# Tuning a minibinder against a MazF family protein

The target is a MazF family transcriptional regulator from the DPANN group.

Target sequence: MRMQENGHENMLEISKGEIWLIDLPEGMGHEQKGKRPGIVAAGVKQTSIAIILPLTGEMDKARFAWTHPIAPSKENGLDKESVCLVFQMRSLDKQRLIHKFGKIEKKDMEAIDAILADMLKLERRS

Starting binder sequence: MSEEEEEKEIKKEILRLFLKIVERAEERFRELVKEDSSFSKEDIEEYEEIVREDKKQLDPLLAEIRSQ

Folding the sequences together gives this model.
Amino acid sequence: MRMQENGHENMLEISKGEIWLIDLPEGMGHEQKGKRPGIVAAGVKQTSIAIILPLTGEMDKARFAWTHPIAPSKENGLDKESVCLVFQMRSLDKQRLIHKFGKIEKKDMEAIDAILADMLKLERRS
Amino acid sequence: MSEEEEEKEIKKEILRLFLKIVERAEERFRELVKEDSSFSKEDIEEYEEIVREDKKQLDPLLAEIRSQ
Repeated sequence: MRMQENGHENMLEISKGEIWLIDLPEGMGHEQKGKRPGIVAAGVKQTSIAIILPLTGEMDKARFAWTHPIAPSKENGLDKESVCLVFQMRSLDKQRLIHKFGKIEKKDMEAIDAILADMLKLERRS
Repeated sequence: MSEEEEEKEIKKEILRLFLKIVERAEERFRELVKEDSSFSKEDIEEYEEIVREDKKQLDPLLAEIRSQ
């Protein structure tokens, strides 16, 4: 049991709506930060993969479809206004989740879920 | 079927769903851009780079599982 105090094994427990600092694949992106916050949209015990929705501080992107603005709060742990870029959904190894900031408010998660449902409809198509 | 084989099957199915979701999201985004002119060329190019990167990461994982 002591060996598991700081370990993240198959028992890494992440929950939908948690906001984490994410270590994105290097080194083509922003030189000031190699890391970005992201929202956990889904995570299952059976895999080491999580579905992550990236956040950006570029607020002008809130005008686009499949995005959702998020105000900072003590609960969610963000320090500035952000935009969730739902259409940039990523599948990432859970080891890339570095540090948890907090958890998104229920209203924001519900709005994001509605966007995901619209974007990812498994509609029948002939 | 052993538990190990069952876990491999579940992992394969999840990875296939992720790839299908990425491809579906790409198709849906291209349809949206045709109807919504508020997206700049830079926004579209950034999105296409992300999709390309995600596919590059998923394809090797699926290939490794198939070779097992």

Every structure and binding effect described here was predicted by computation, not measured.

## Trial 1

Compared with the starting design, the binder carrying R28Y and F39T lost predicted affinity. On binder helix 1, Arg28 had lain against target Trp66 and held Asp118 through a salt bridge and backbone hydrogen bond, while loop residue Phe39 met target Phe64. The variant could not be placed reliably, perhaps because tyrosine lacks the charge and threonine the ring.

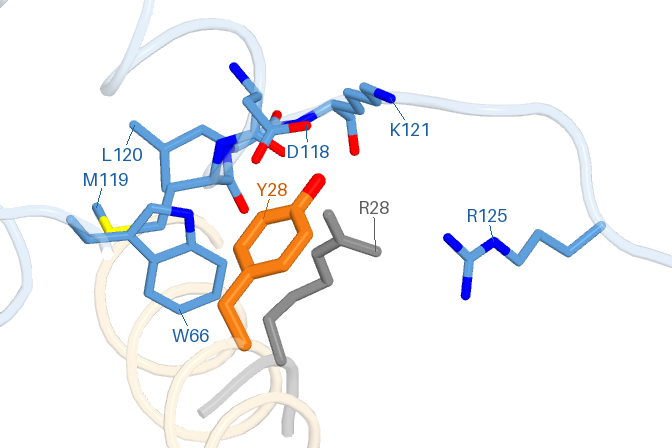
R28Y overlaid on the earlier pose near target Trp66 and Asp118, with the old side chain gray, the new one orange and target residues blue. The close-ups each come from a single predicted structure, whose polar contacts are dashed; some don't hold up in repeat predictions, and the text doesn't count them.

## Trial 2

The model estimated that I21N with E46K diminished binding. Binder Ile21 had rested against target Met89 and Leu120, and Glu46 on helix 2 had paired with target Lys61. The new pose was uncertain, but a polar amide among greasy residues and a lysine facing another lysine were both plausible liabilities.

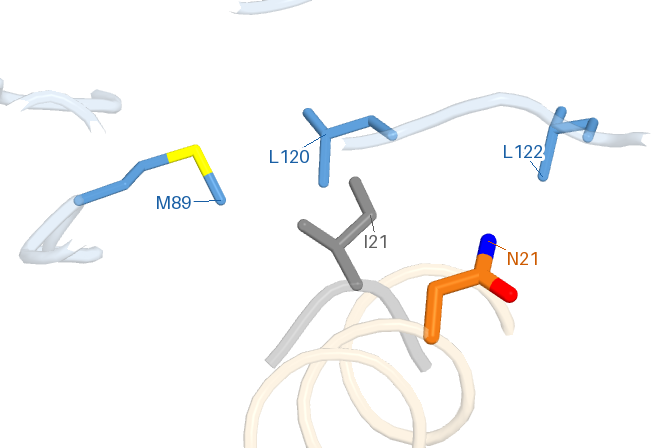
I21N overlaid on the earlier pose near target Met89 and Leu120.

## Trial 3

For R28M with Y47L, the predicted change in binding was a decrease. Methionine could not reproduce the salt bridge from binder Arg28 to target Asp118, and leucine removed the helix 2 ring that had touched target Phe87. Either might have mattered, and no dependable pose emerged.

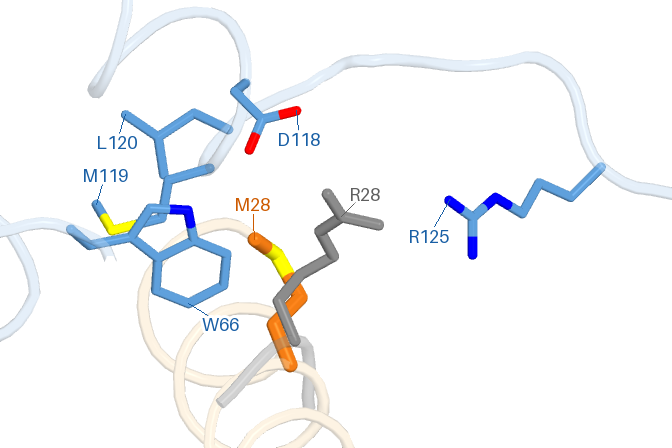
R28M overlaid on the earlier pose near target Trp66 and Asp118.

## Trial 4

The L32Y and F39N variant was dropped, with weaker predicted binding. Binder Leu32 had sat against target Ala65 and Trp66, next to where Phe39 met target Phe64. The variant's placement was unclear, though a bulkier residue at 32 and a small polar one at 39 may have spoiled this hydrophobic fit.

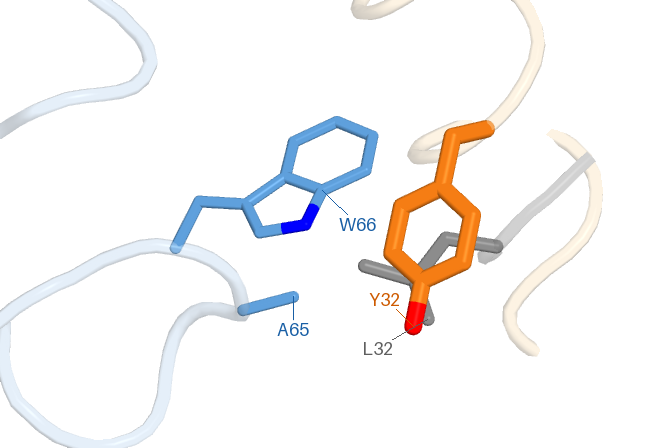
L32Y near target Ala65 and Trp66.

## Trial 5

Against the running best, I21V with E46P likely lost on binding. Valine offered less surface to target Met89 and Leu120. Proline could not keep the salt bridge to target Lys61 and tends to disrupt helices. Without a trustworthy pose, these explanations remained inferences.

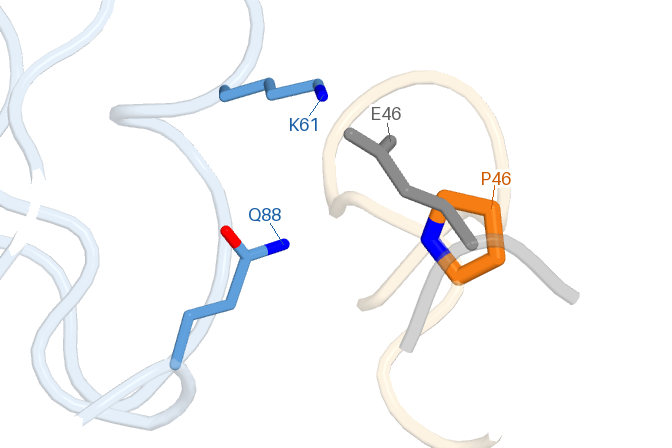
E46P overlaid on the earlier pose near target Lys61 and Gln88.

## Trial 6

As for I21E with R28M, the binder was predicted to end up binding worse. Glutamate put a charge where isoleucine had met target Met89 and Leu120, and methionine again gave up the pairing with target Asp118. The model settled on no clear arrangement.

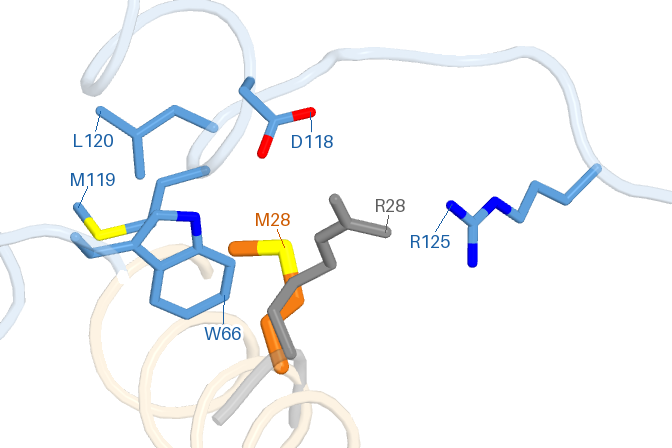
R28M overlaid on the earlier pose near target Trp66, Asp118 and Met119.

## Trial 7

Relative to the running best, still the starting design, L32F with D54I lowered predicted affinity. Phenylalanine added bulk beside target Ala65 and Trp66, while isoleucine removed the salt bridge between binder Asp54, on helix 2, and target Arg90. The pose was too uncertain to show which mattered.

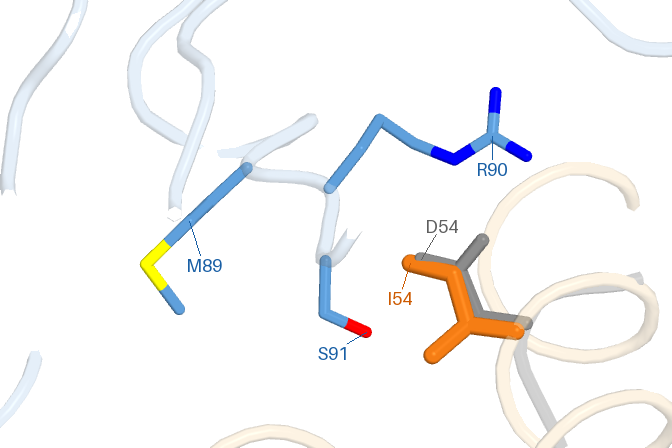
D54I overlaid on the earlier pose near target Arg90 and Ser91.

## Trial 8

The model estimated that K20R with D54S greatly boosted binding, and this became the running best. Binder position 20 had no steady target contact before or after. Ser54 traded the Arg90 salt bridge for hydrogen bonding with target Ser91, including its backbone. Binder Phe18 also reached target Ala42, and binder Gln57 gained contact with target Leu92 and a hydrogen bond to its backbone.

A small polar residue may have let helix 2 settle against this target strand, which would also fit the result with the bulkier isoleucine. Neither edit was tested alone, however.

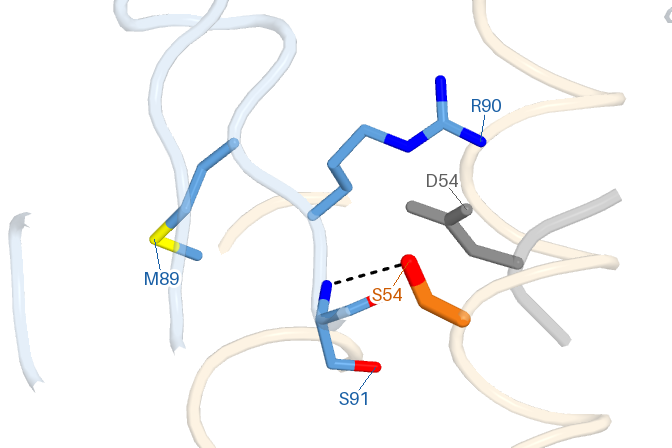
D54S near target Met89, Arg90 and Ser91.

## Trial 9

The predicted change for E42I with L58V was a large decrease in binding. Binder Glu42 had only brushed target His30, whereas Leu58 had nestled against target Ile49 and Ser91. No reliable pose was found. Valine's shorter reach and poorer helix-forming tendency offered one possible explanation.

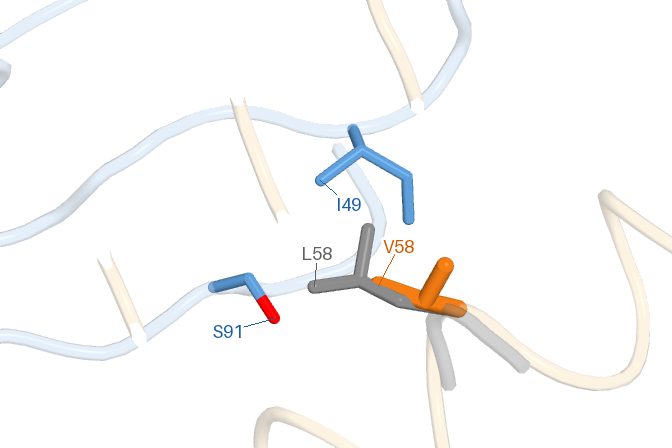
L58V overlaid on the earlier pose near target Ile49 and Ser91.

## Trial 10

The F18Y and P60K variant was kept as the running best, with stronger predicted binding. On helix 1, Tyr18 retained contact with target Ile49 and Ile51 but not Ala42, and binder Gln57 lost its hydrogen bond to the target Leu92 backbone. Position 60 had no lasting target contact either way. The contacts did not explain the gain, although replacing proline may have steadied helix 2.

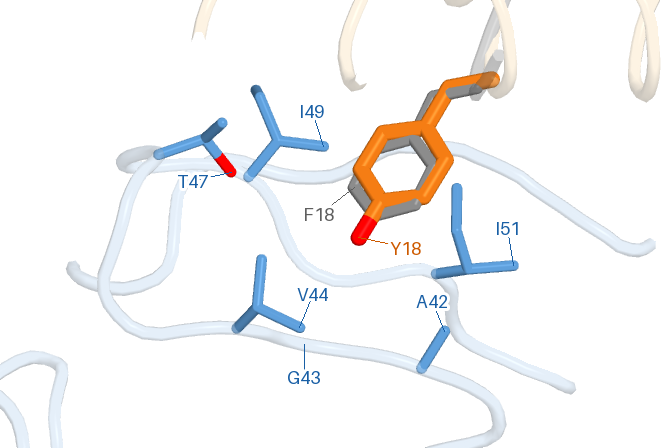
F18Y near target Ala42, Ile49 and Ile51.

## Trial 11

Against the running best, Y18V with E53Q likely lost on binding by a wide margin. Binder Val18 no longer reached target Ile49 and only grazed Ile51 and Ser91, while binder Ile10 lost target Gln46. Gln53 gained contact with target Pro25 and a hydrogen bond to Arg90, but these apparently could not offset the missing ring.

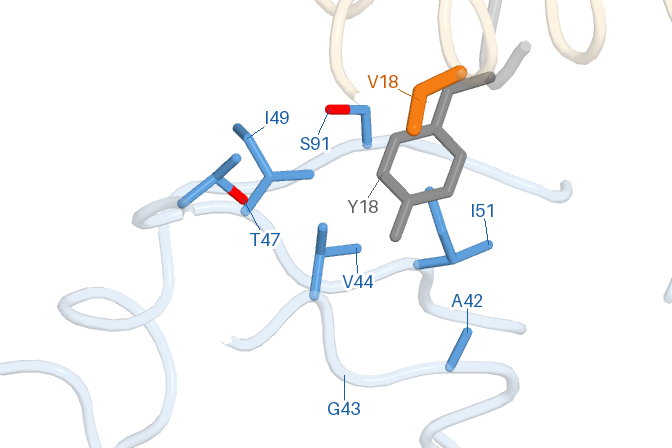
Y18V near target Ile49, Ile51 and Ser91.

## Trial 12

As for Q57E with L58F, the binder was expected to bind far worse. Binder Gln57 had touched target Ile49 and Leu92 and hydrogen-bonded to Ser91. Glutamate lost these interactions and sat near target Asp93, where repulsion was likely. Phe58 kept Ser91 but lost Ile49. New contacts elsewhere, including a salt bridge from binder Glu53 to target Arg90, did not rescue the design.

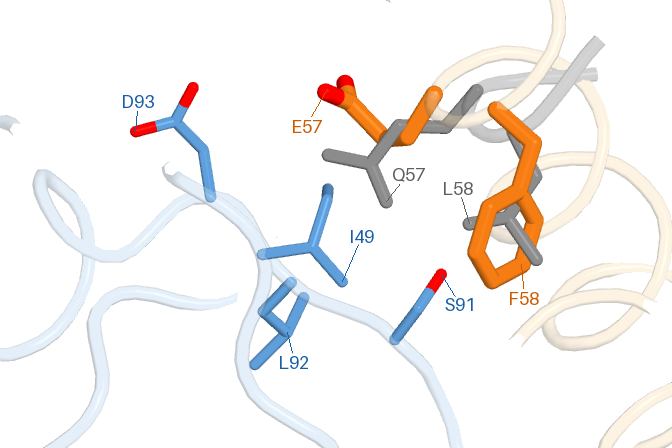
Q57E and L58F near target Ile49, Ser91, Leu92 and Asp93.

## Trial 13

Compared with the running best, the binder carrying K11V and E49R lost predicted affinity. Val11 leaned on target Gln46, where lysine had lightly touched Gln46 and Thr47. Arg49 stayed against target Met28 but lost glutamate's hydrogen bond to the Gly29 backbone. Binder Glu53 paired with target Arg90, yet binder Ile10 and Ile14 lost target Gln46, and binder Leu15 lost Thr47, suggesting a looser hold by helix 1.

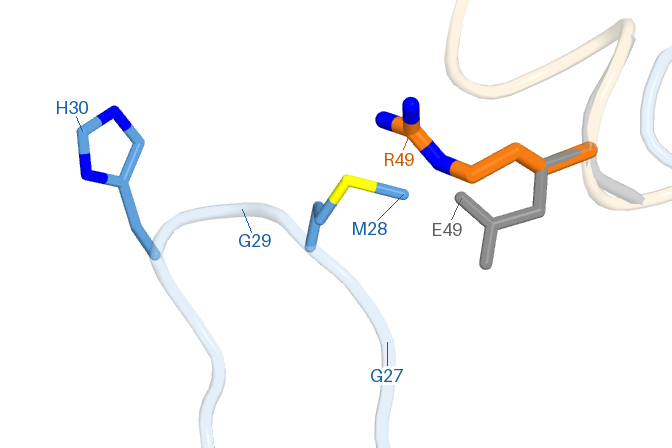
E49R near target Met28 and Gly29.

## Trial 14

The model estimated that V22I with K56E boosted binding, making this the running best. Binder Ile22 skimmed target Met89, as valine had, and now Arg90 too. Position 56 remained without steady target contact, while binder Glu53 gained the Arg90 salt bridge. That bridge may have helped, but it had also appeared in losing variants, so the cause stayed uncertain.

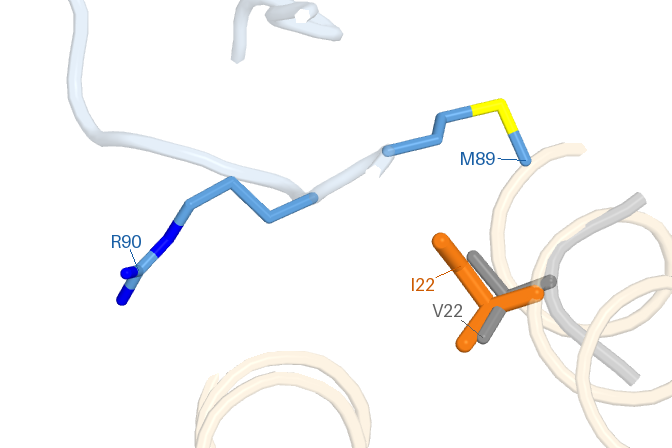
V22I near target Met89 and Arg90.

## Trial 15

For Y18W with D43Y, predicted binding fell sharply. Binder Trp18 added target Ala42 and Val44 to its contacts. Tyr43 exchanged a salt bridge with target Lys61 and contact with Phe64 for packing against Lys61 and Phe87 and a hydrogen bond to Gln88.

Meanwhile, binder Ser54 lost its backbone hydrogen bond to target Ser91, Gln57 lost target Leu92, and Leu58 lost target Ile49. The larger rings may have pushed helix 2 off its seat.

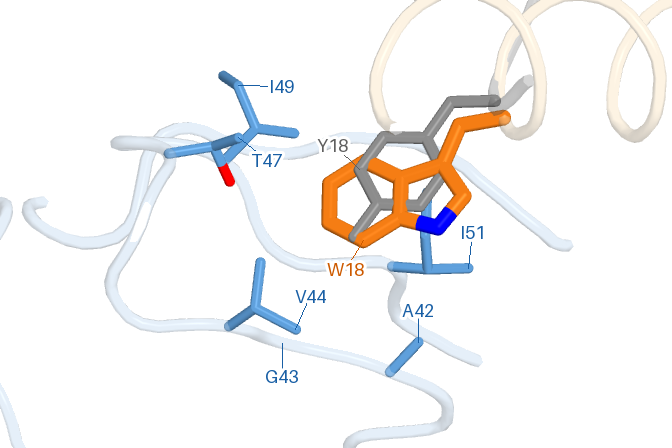
Y18W near target Ala42, Val44, Ile49 and Ile51.

## Trial 16

The Y47F and E53L variant was dropped, as it was predicted to bind worse. Binder Phe47 still met target Phe87, but Leu53 made only glancing contact with target Arg90. The lost salt bridge seemed the likelier cause, though the missing tyrosine hydroxyl could not be excluded.

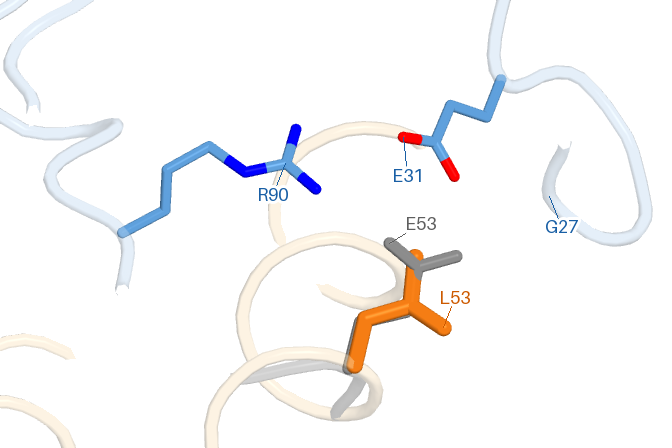
E53L near target Glu31 and Arg90.

## The final design

The overall best came from trial 14 and carried F18Y, K20R, V22I, D54S, K56E and P60K. Its interface was confidently modelled, and its predicted binding was far better than at the start.

Final sequence: MSEEEEEKEIKKEILRLYLRIIERAEERFRELVKEDSSFSKEDIEEYEEIVRESKEQLDKLLAEIRSQ

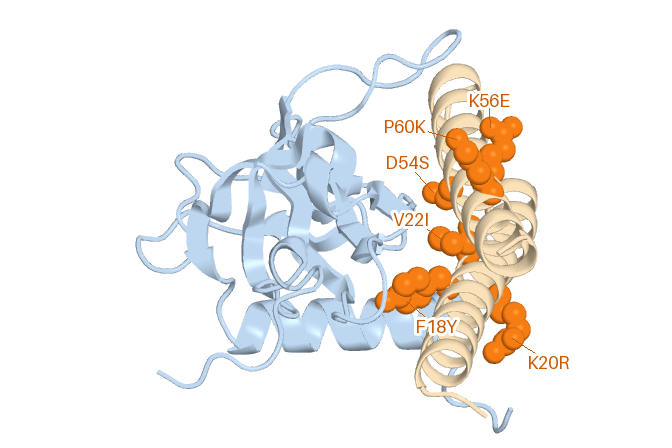
The whole final complex, with the target pale blue, the binder pale orange and side chains that differ from the start as orange spheres.

## What the target wanted from a binder

On binder helix 1, the predictions favored a single aromatic ring at 18 against target Ile49 and Ile51, isoleucine at 21 against Met89 and Leu120, and arginine at 28 near Trp66 and the Asp118 backbone. Binder Phe29, Leu32, Phe39 and Tyr47 supplied hydrophobic cover for target Phe64, Ala65, Trp66 and Phe87.

On helix 2, they favored acidic residues at 43 and 53 to meet target Lys61 and Arg90. Small, polar Ser54 and neutral Gln57 hydrogen-bonded to target Ser91, and Leu58 reached target Ile49.

The predictions disfavored valine or tryptophan at binder position 18, smaller or polar residues at 21 and 39, rings at 32, resizing Leu58, losing the charge at 28 or 46, and placing an acid beside target Asp93. Because edits always came in pairs, these preferences remained inferences about individual positions.